Interviewer: A phenylalanine sits beside a proline on one strand of our target, Multiubiquitin from Nitrosopumilales.

The target sequence: MPDQSIPINILVNNKPFKAPKNPMTGREIKELADAPLNYLLVFVVKDPDPVAGGDDKIINDNDSIELKSGMRFRVVNPATFGW

The starting 94-residue minibinder: SNKLGMSKKEFVAMVSALLAGMPEYDNASEDAIAELYEFARDTAAGMLKDPEYNSAESIADTLATIFRGYHDDKGIGKRTALRITEEIYDEVFN

Backbone model:
Amino acid sequence: MPDQSIPINILVNNKPFKAPKNPMTGREIKELADAPLNYLLVFVVKDPDPVAGGDDKIINDNDSIELKSGMRFRVVNPATFGW
Amino acid sequence: SNKLGMSKKEFVAMVSALLAGMPEYDNASEDAIAELYEFARDTAAGMLKDPEYNSAESIADTLATIFRGYHDDKGIGKRTALRITEEIYDEVFN
């Protein structure tokens, strides 16, 4: 039975979080996940296309992102990112 | 009915395969089981509403990730995870 108020649930470092609002900024997503704010927030692209170049996206602190249930994010130490 | 294009038996089997190696029996409180059910149900229902996320495979992957997290944190076993999967199928996908 569909419910118009169904919560939006996302994954950050494979842990589930209920979004308190939508949209959210990258800073707000890191705060939701209790992550250090100096870490990078990365949106994991579900179906990357190697021909079209669908890569994971860095979400800056002030970027606003429209959340959908099932979205996956990683929060990574920038000193080790890209490895 | 069949909002996923996949039978209940097939969907549960897919989730079961994704939980390979997970212990069968709970060491979890009833509160943890109830919390898991609500979270997993709401996540599956939300994913079903979005064409980008509504494939059976995407939903099964996400449920399995949630179940493994609750196993690690709260002691949920594979038998409980699969019972919840059946309940979600009946509530959300039918």

How do they meet?

Designer: Binder F39 rests against that pair, target F17 and P16, and against N9. The binder's second and third helices and the loop between them supply the interface. All the structures and binding outcomes here are computed predictions, not measurements.

Interviewer: Each round makes swaps in the parent, the best binder so far. What does Y to W at position 53 do?

Designer: It is predicted to bind worse. This loop tyrosine touches target K46, K68, G70 and M71. Tryptophan keeps only K46 and M71, so its larger ring may fit less well.

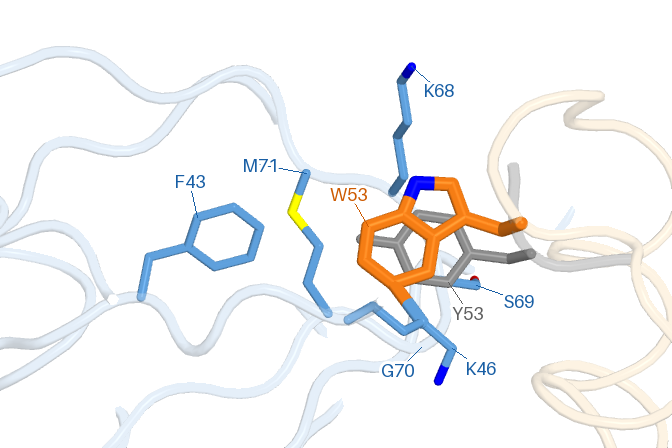
Y to W at position 53, with the old side chain gray, the new orange, and target residues including K46, K68 and M71 blue. In every panel, a dashed line is a polar contact in that particular model; the description keeps to bonds found in a majority of the models.

Interviewer: And L to A at position 36, with Y to R at position 53?

Designer: The pair is predicted to bind better and becomes the parent. Position 36 has no steady target contact either way, and R53 touches only target K68. Binder D50 and E52 lose their salt bridges to K68, but F39 gains a backbone hydrogen bond to target N9, and Y70 meets target P16. Neither swap can take sole credit.

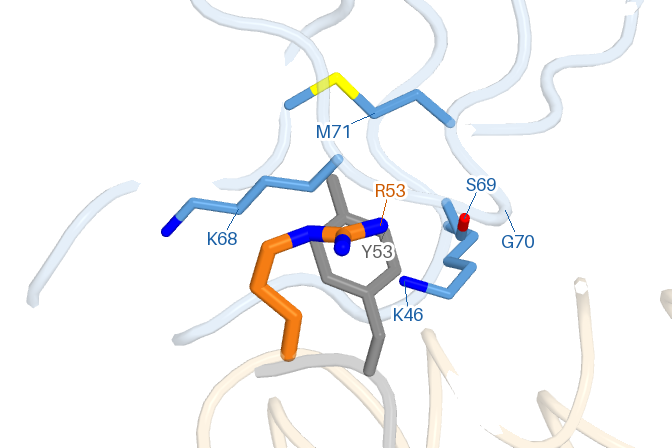
Y to R at position 53 near target K46 and K68, with the old binder overlaid on the new pose.

Interviewer: M to Y at position 47, with D to E at position 61?

Designer: Far less likely to bind, by the model, which finds no reliable placement. In the parent, M47 lies against target S69 and G70, and D61 pairs with target R72. Either larger replacement could disturb the fit.

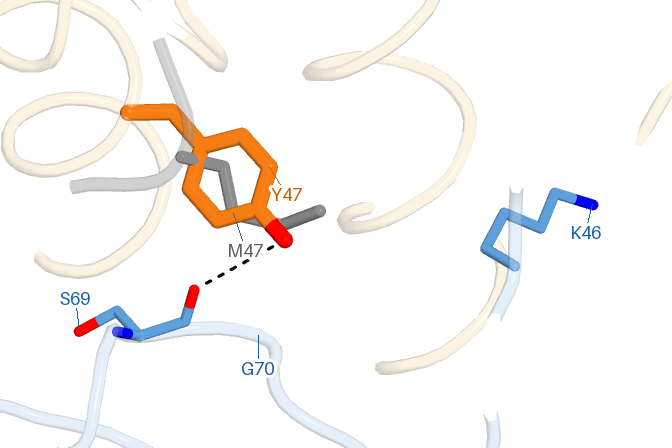
M to Y at position 47, near target K46, S69 and G70.

Interviewer: What about R to D at position 53?

Designer: Predicted binding is about level, so the parent stays. Binder D53 and D50 both form salt bridges with target K68, but pairing those charges brings no evident gain.

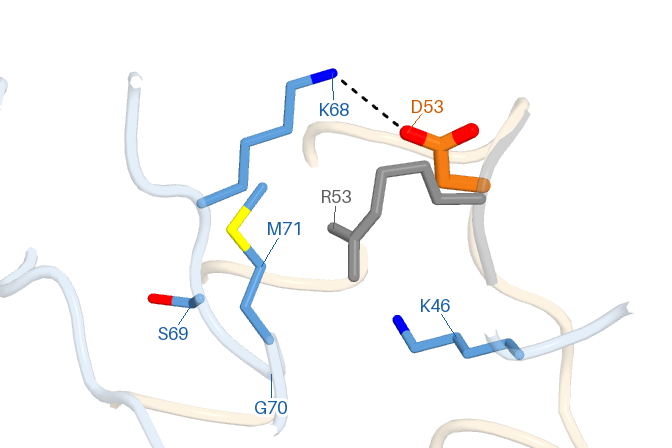
R to D at position 53, near target K46 and K68.

Interviewer: N to T at position 27?

Designer: The prediction hardly moves. Neither residue makes steady contact with the target from this loop, and N27 stays.

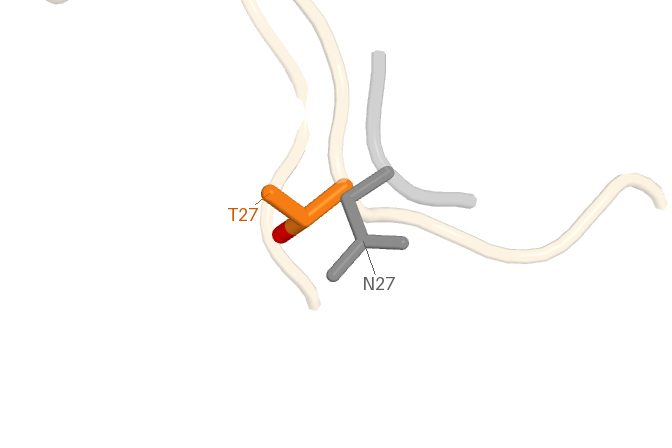
N to T at position 27, with no target residue close enough to draw.

Interviewer: K to A at position 49, with R to Y at position 53?

Designer: That design is predicted to bind worse. Alanine gives up the lysine's contact with target I6, while tyrosine adds target K46, and binder D50 and E52 regain their bridges to K68. The lost packing may matter, but the swaps come together.

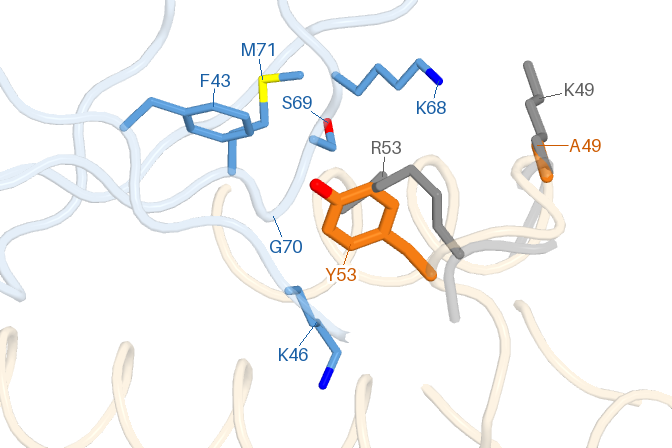
K to A at position 49 and R to Y at position 53 near target K46 and K68, with the old binder overlaid on the new pose.

Interviewer: How does D to F at position 42 fare?

Designer: By the model, it is less likely to bind. Both residues touch target P7 from the second helix, so the contacts don't explain the drop.

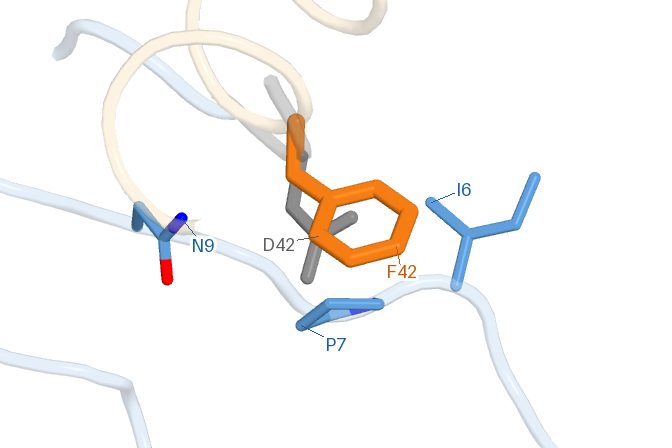
D to F at position 42, near target I6, P7 and N9.

Interviewer: G to S at position 69?

Designer: This one is predicted to bind better, and becomes the parent. The glycine, in the third helix, has no steady target contact, whereas serine reaches target P16. A small side chain plausibly fills a gap beside the proline ring, and may also steady the helix.

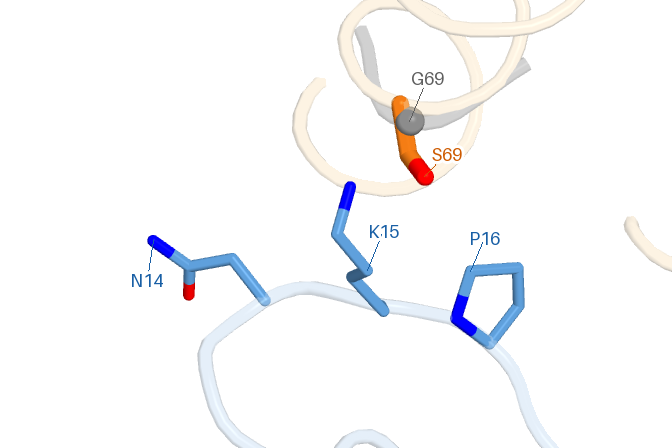
G to S at position 69, near target N14, K15 and P16.

Interviewer: And R to Y at position 53, alone on this parent?

Designer: It is about as likely to bind, by the model, so R53 stays. Tyrosine adds target G70 and M71, and the bridges from binder D50 and E52 to K68 return. Extra contacts here seem to buy little.

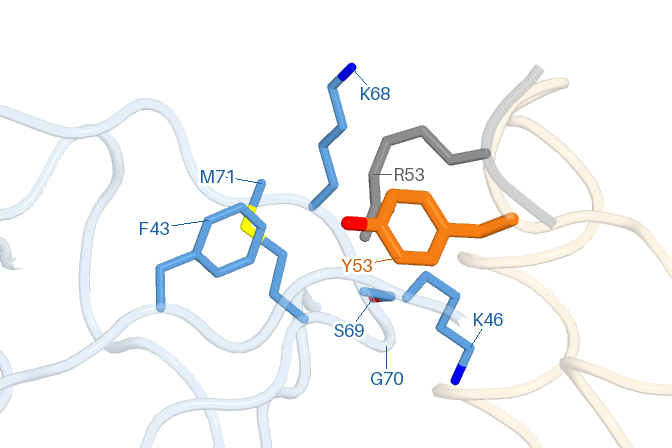
R to Y at position 53, near target K68, G70 and M71.

Interviewer: S to D at position 58, with S to G at position 69?

Designer: Together they are predicted to bind worse. Position 58 only grazes target K46 either way. Glycine loses target P16, and binder D61 loses its backbone hydrogen bond to target R72. That fits serine's earlier benefit, though D58 may contribute.

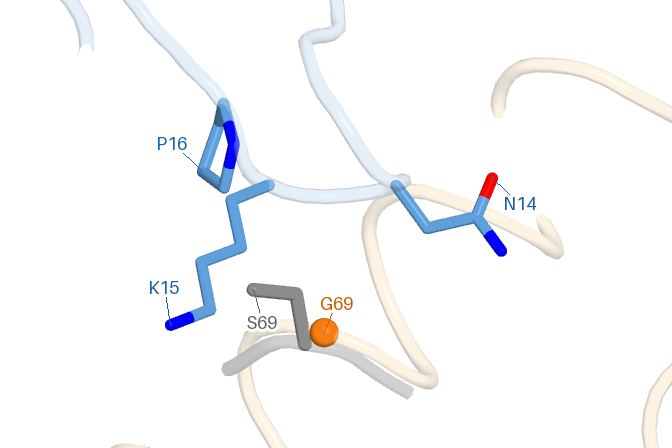
S to G at position 69, near target N14, K15 and P16.

Interviewer: G to V at position 46, with D to E at position 61?

Designer: Predicted binding is far worse, with no dependable pose. The parent's G46 skims target I6 and S69, while D61 bridges target K46 and R72. Valine may crowd the interface, or the longer glutamate may misplace its charge.

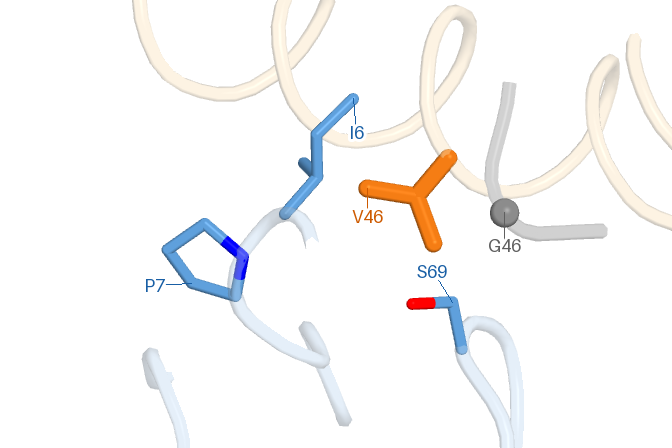
G to V at position 46, near target I6, P7 and S69.

Interviewer: What of T to R at position 43, with T to Q at position 62?

Designer: The model makes binding far less likely and cannot place the binder confidently. Binder T43 hydrogen-bonds to target N9 in the parent, and T62 brushes target L11, K46 and R72. Longer side chains may not fit at one or both positions.

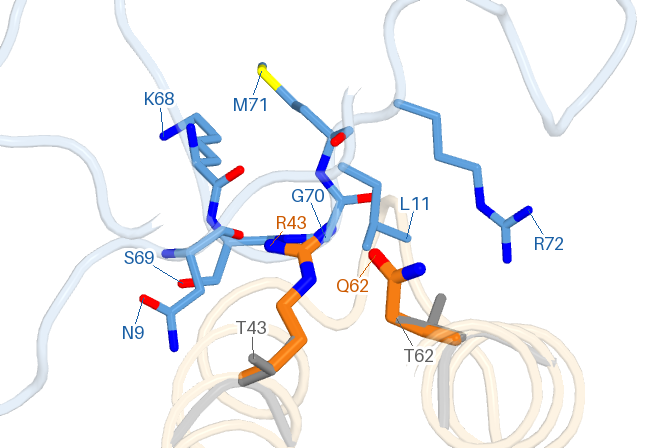
T to R at position 43 and T to Q at position 62 near target N9, L11 and R72, with the variant overlaid on the parent's pose.

Interviewer: S to Y at position 58?

Designer: Predicted binding is essentially unchanged, and the parent stays. Where serine grazes target K46, tyrosine lies against K46 and R72 and hydrogen-bonds to R72. Binder D61 and T65 lose their hydrogen bonds to that arginine, suggesting an even trade.

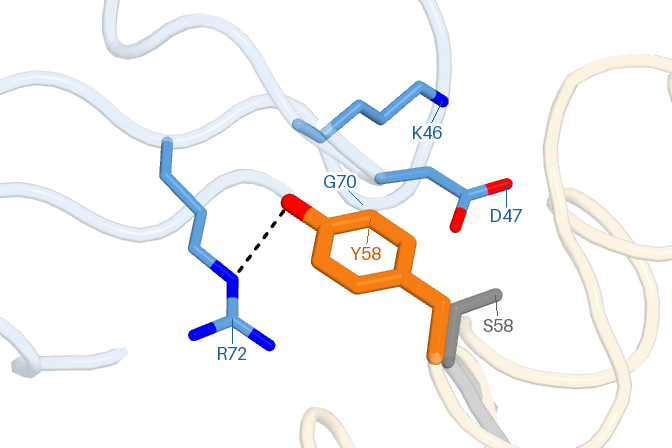
S to Y at position 58, near target K46 and R72.

Interviewer: G to T at position 46?

Designer: It is predicted to bind far worse. Threonine turns glycine's light touches into packing with target I6 and a hydrogen bond to target S69. However, binder F39 loses its backbone bond to N9, and binder A45 loses I6. The added bulk probably pushes the second helix out of position.

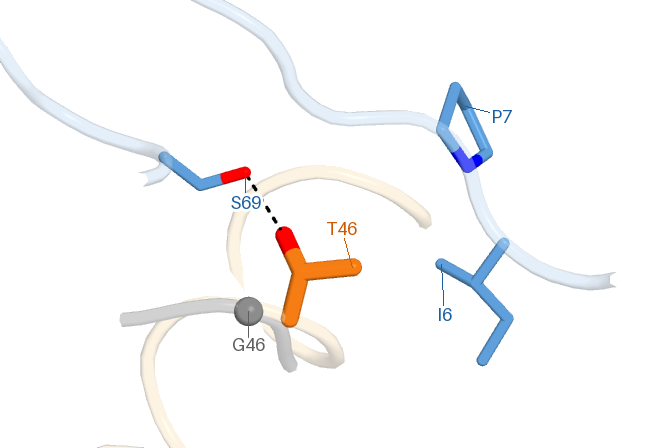
G to T at position 46, near target I6, P7 and S69.

Interviewer: D to H at position 42, with S to M at position 69?

Designer: Much less likely to bind, by the model. The positions still touch target P7 and P16 respectively, but binder D73 loses its salt bridge to target K15. Methionine's bulk or the loss of aspartate could be responsible.

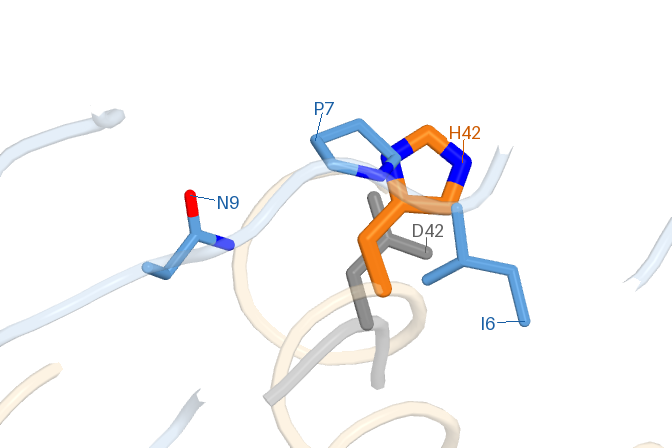
D to H at position 42, near target I6, P7 and N9.

Interviewer: G to R at position 46, with S to L at position 69?

Designer: The result is predicted to bind far worse, and has no trustworthy pose. Arginine probably lacks room beside target I6 and S69, as threonine seems to. Leucine might also crowd target P16.

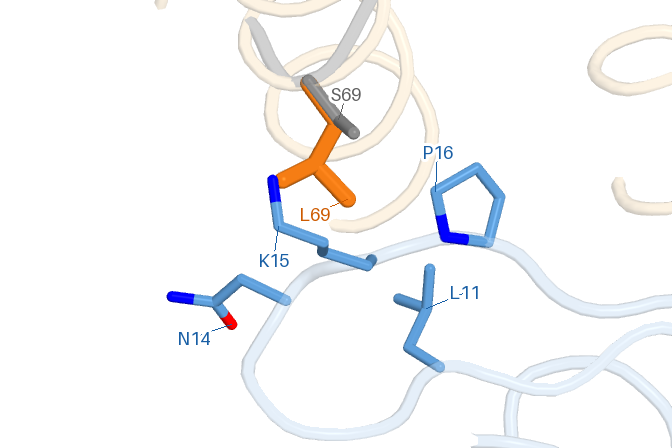
S to L at position 69 near target N14, K15 and P16, with the variant overlaid on the parent's pose.

Interviewer: K to E at position 49, with D to E at position 50?

Designer: The prediction holds about steady, so neither is kept. Position 49 loosens its contact with target I6, while E50 forms a salt bridge with target K68, which D50 only brushes. The effects may cancel, or both may be small.

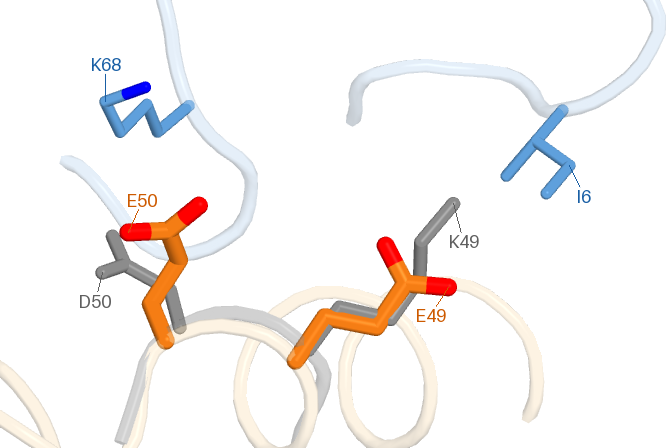
K to E at position 49 and D to E at position 50, near target I6 and K68.

Interviewer: Which design comes out best overall?

Designer: The one carrying L to A at position 36, Y to R at position 53 and G to S at position 69. It is predicted to bind far better than the start, with a confidently modelled interface.

Its sequence: SNKLGMSKKEFVAMVSALLAGMPEYDNASEDAIAEAYEFARDTAAGMLKDPERNSAESIADTLATIFRSYHDDKGIGKRTALRITEEIYDEVFN

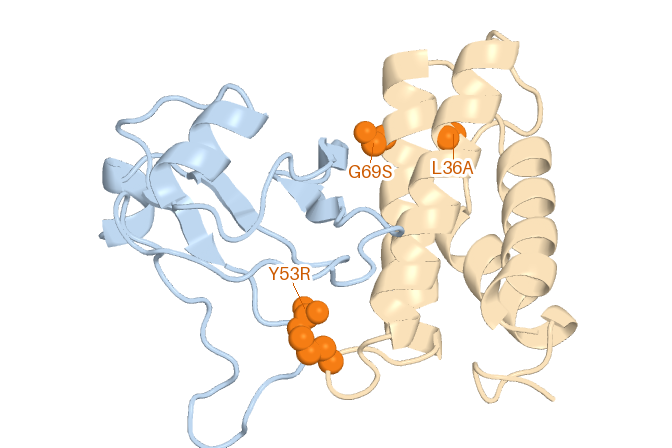
The final complex, with the target pale blue, the binder pale orange and side chains changed from the start as orange spheres.

Interviewer: So what does this target want from a binder?

Designer: On the second helix, the predictions favor aromatic F39 against target N9, P16 and F17, and small polar T43 bonding to N9. Binder D42 meets target P7, A45 and K49 meet I6, and flexible M47 covers target S69 and G70.

On the third helix, they favor acidic D61 facing target K46 and R72, and acidic D73 facing K15. Binder T65 touches target L11 and N14 and bonds to R72, while small S69 and aromatic Y70 share target P16. Loop position 53 tolerates arginine, aspartate or tyrosine.

The predictions also favor keeping glycine at binder position 46, and avoiding tryptophan at 53 and phenylalanine at 42. Larger residues at 43, 47, 61, 62 and 69 look risky too, although that evidence comes only from paired swaps.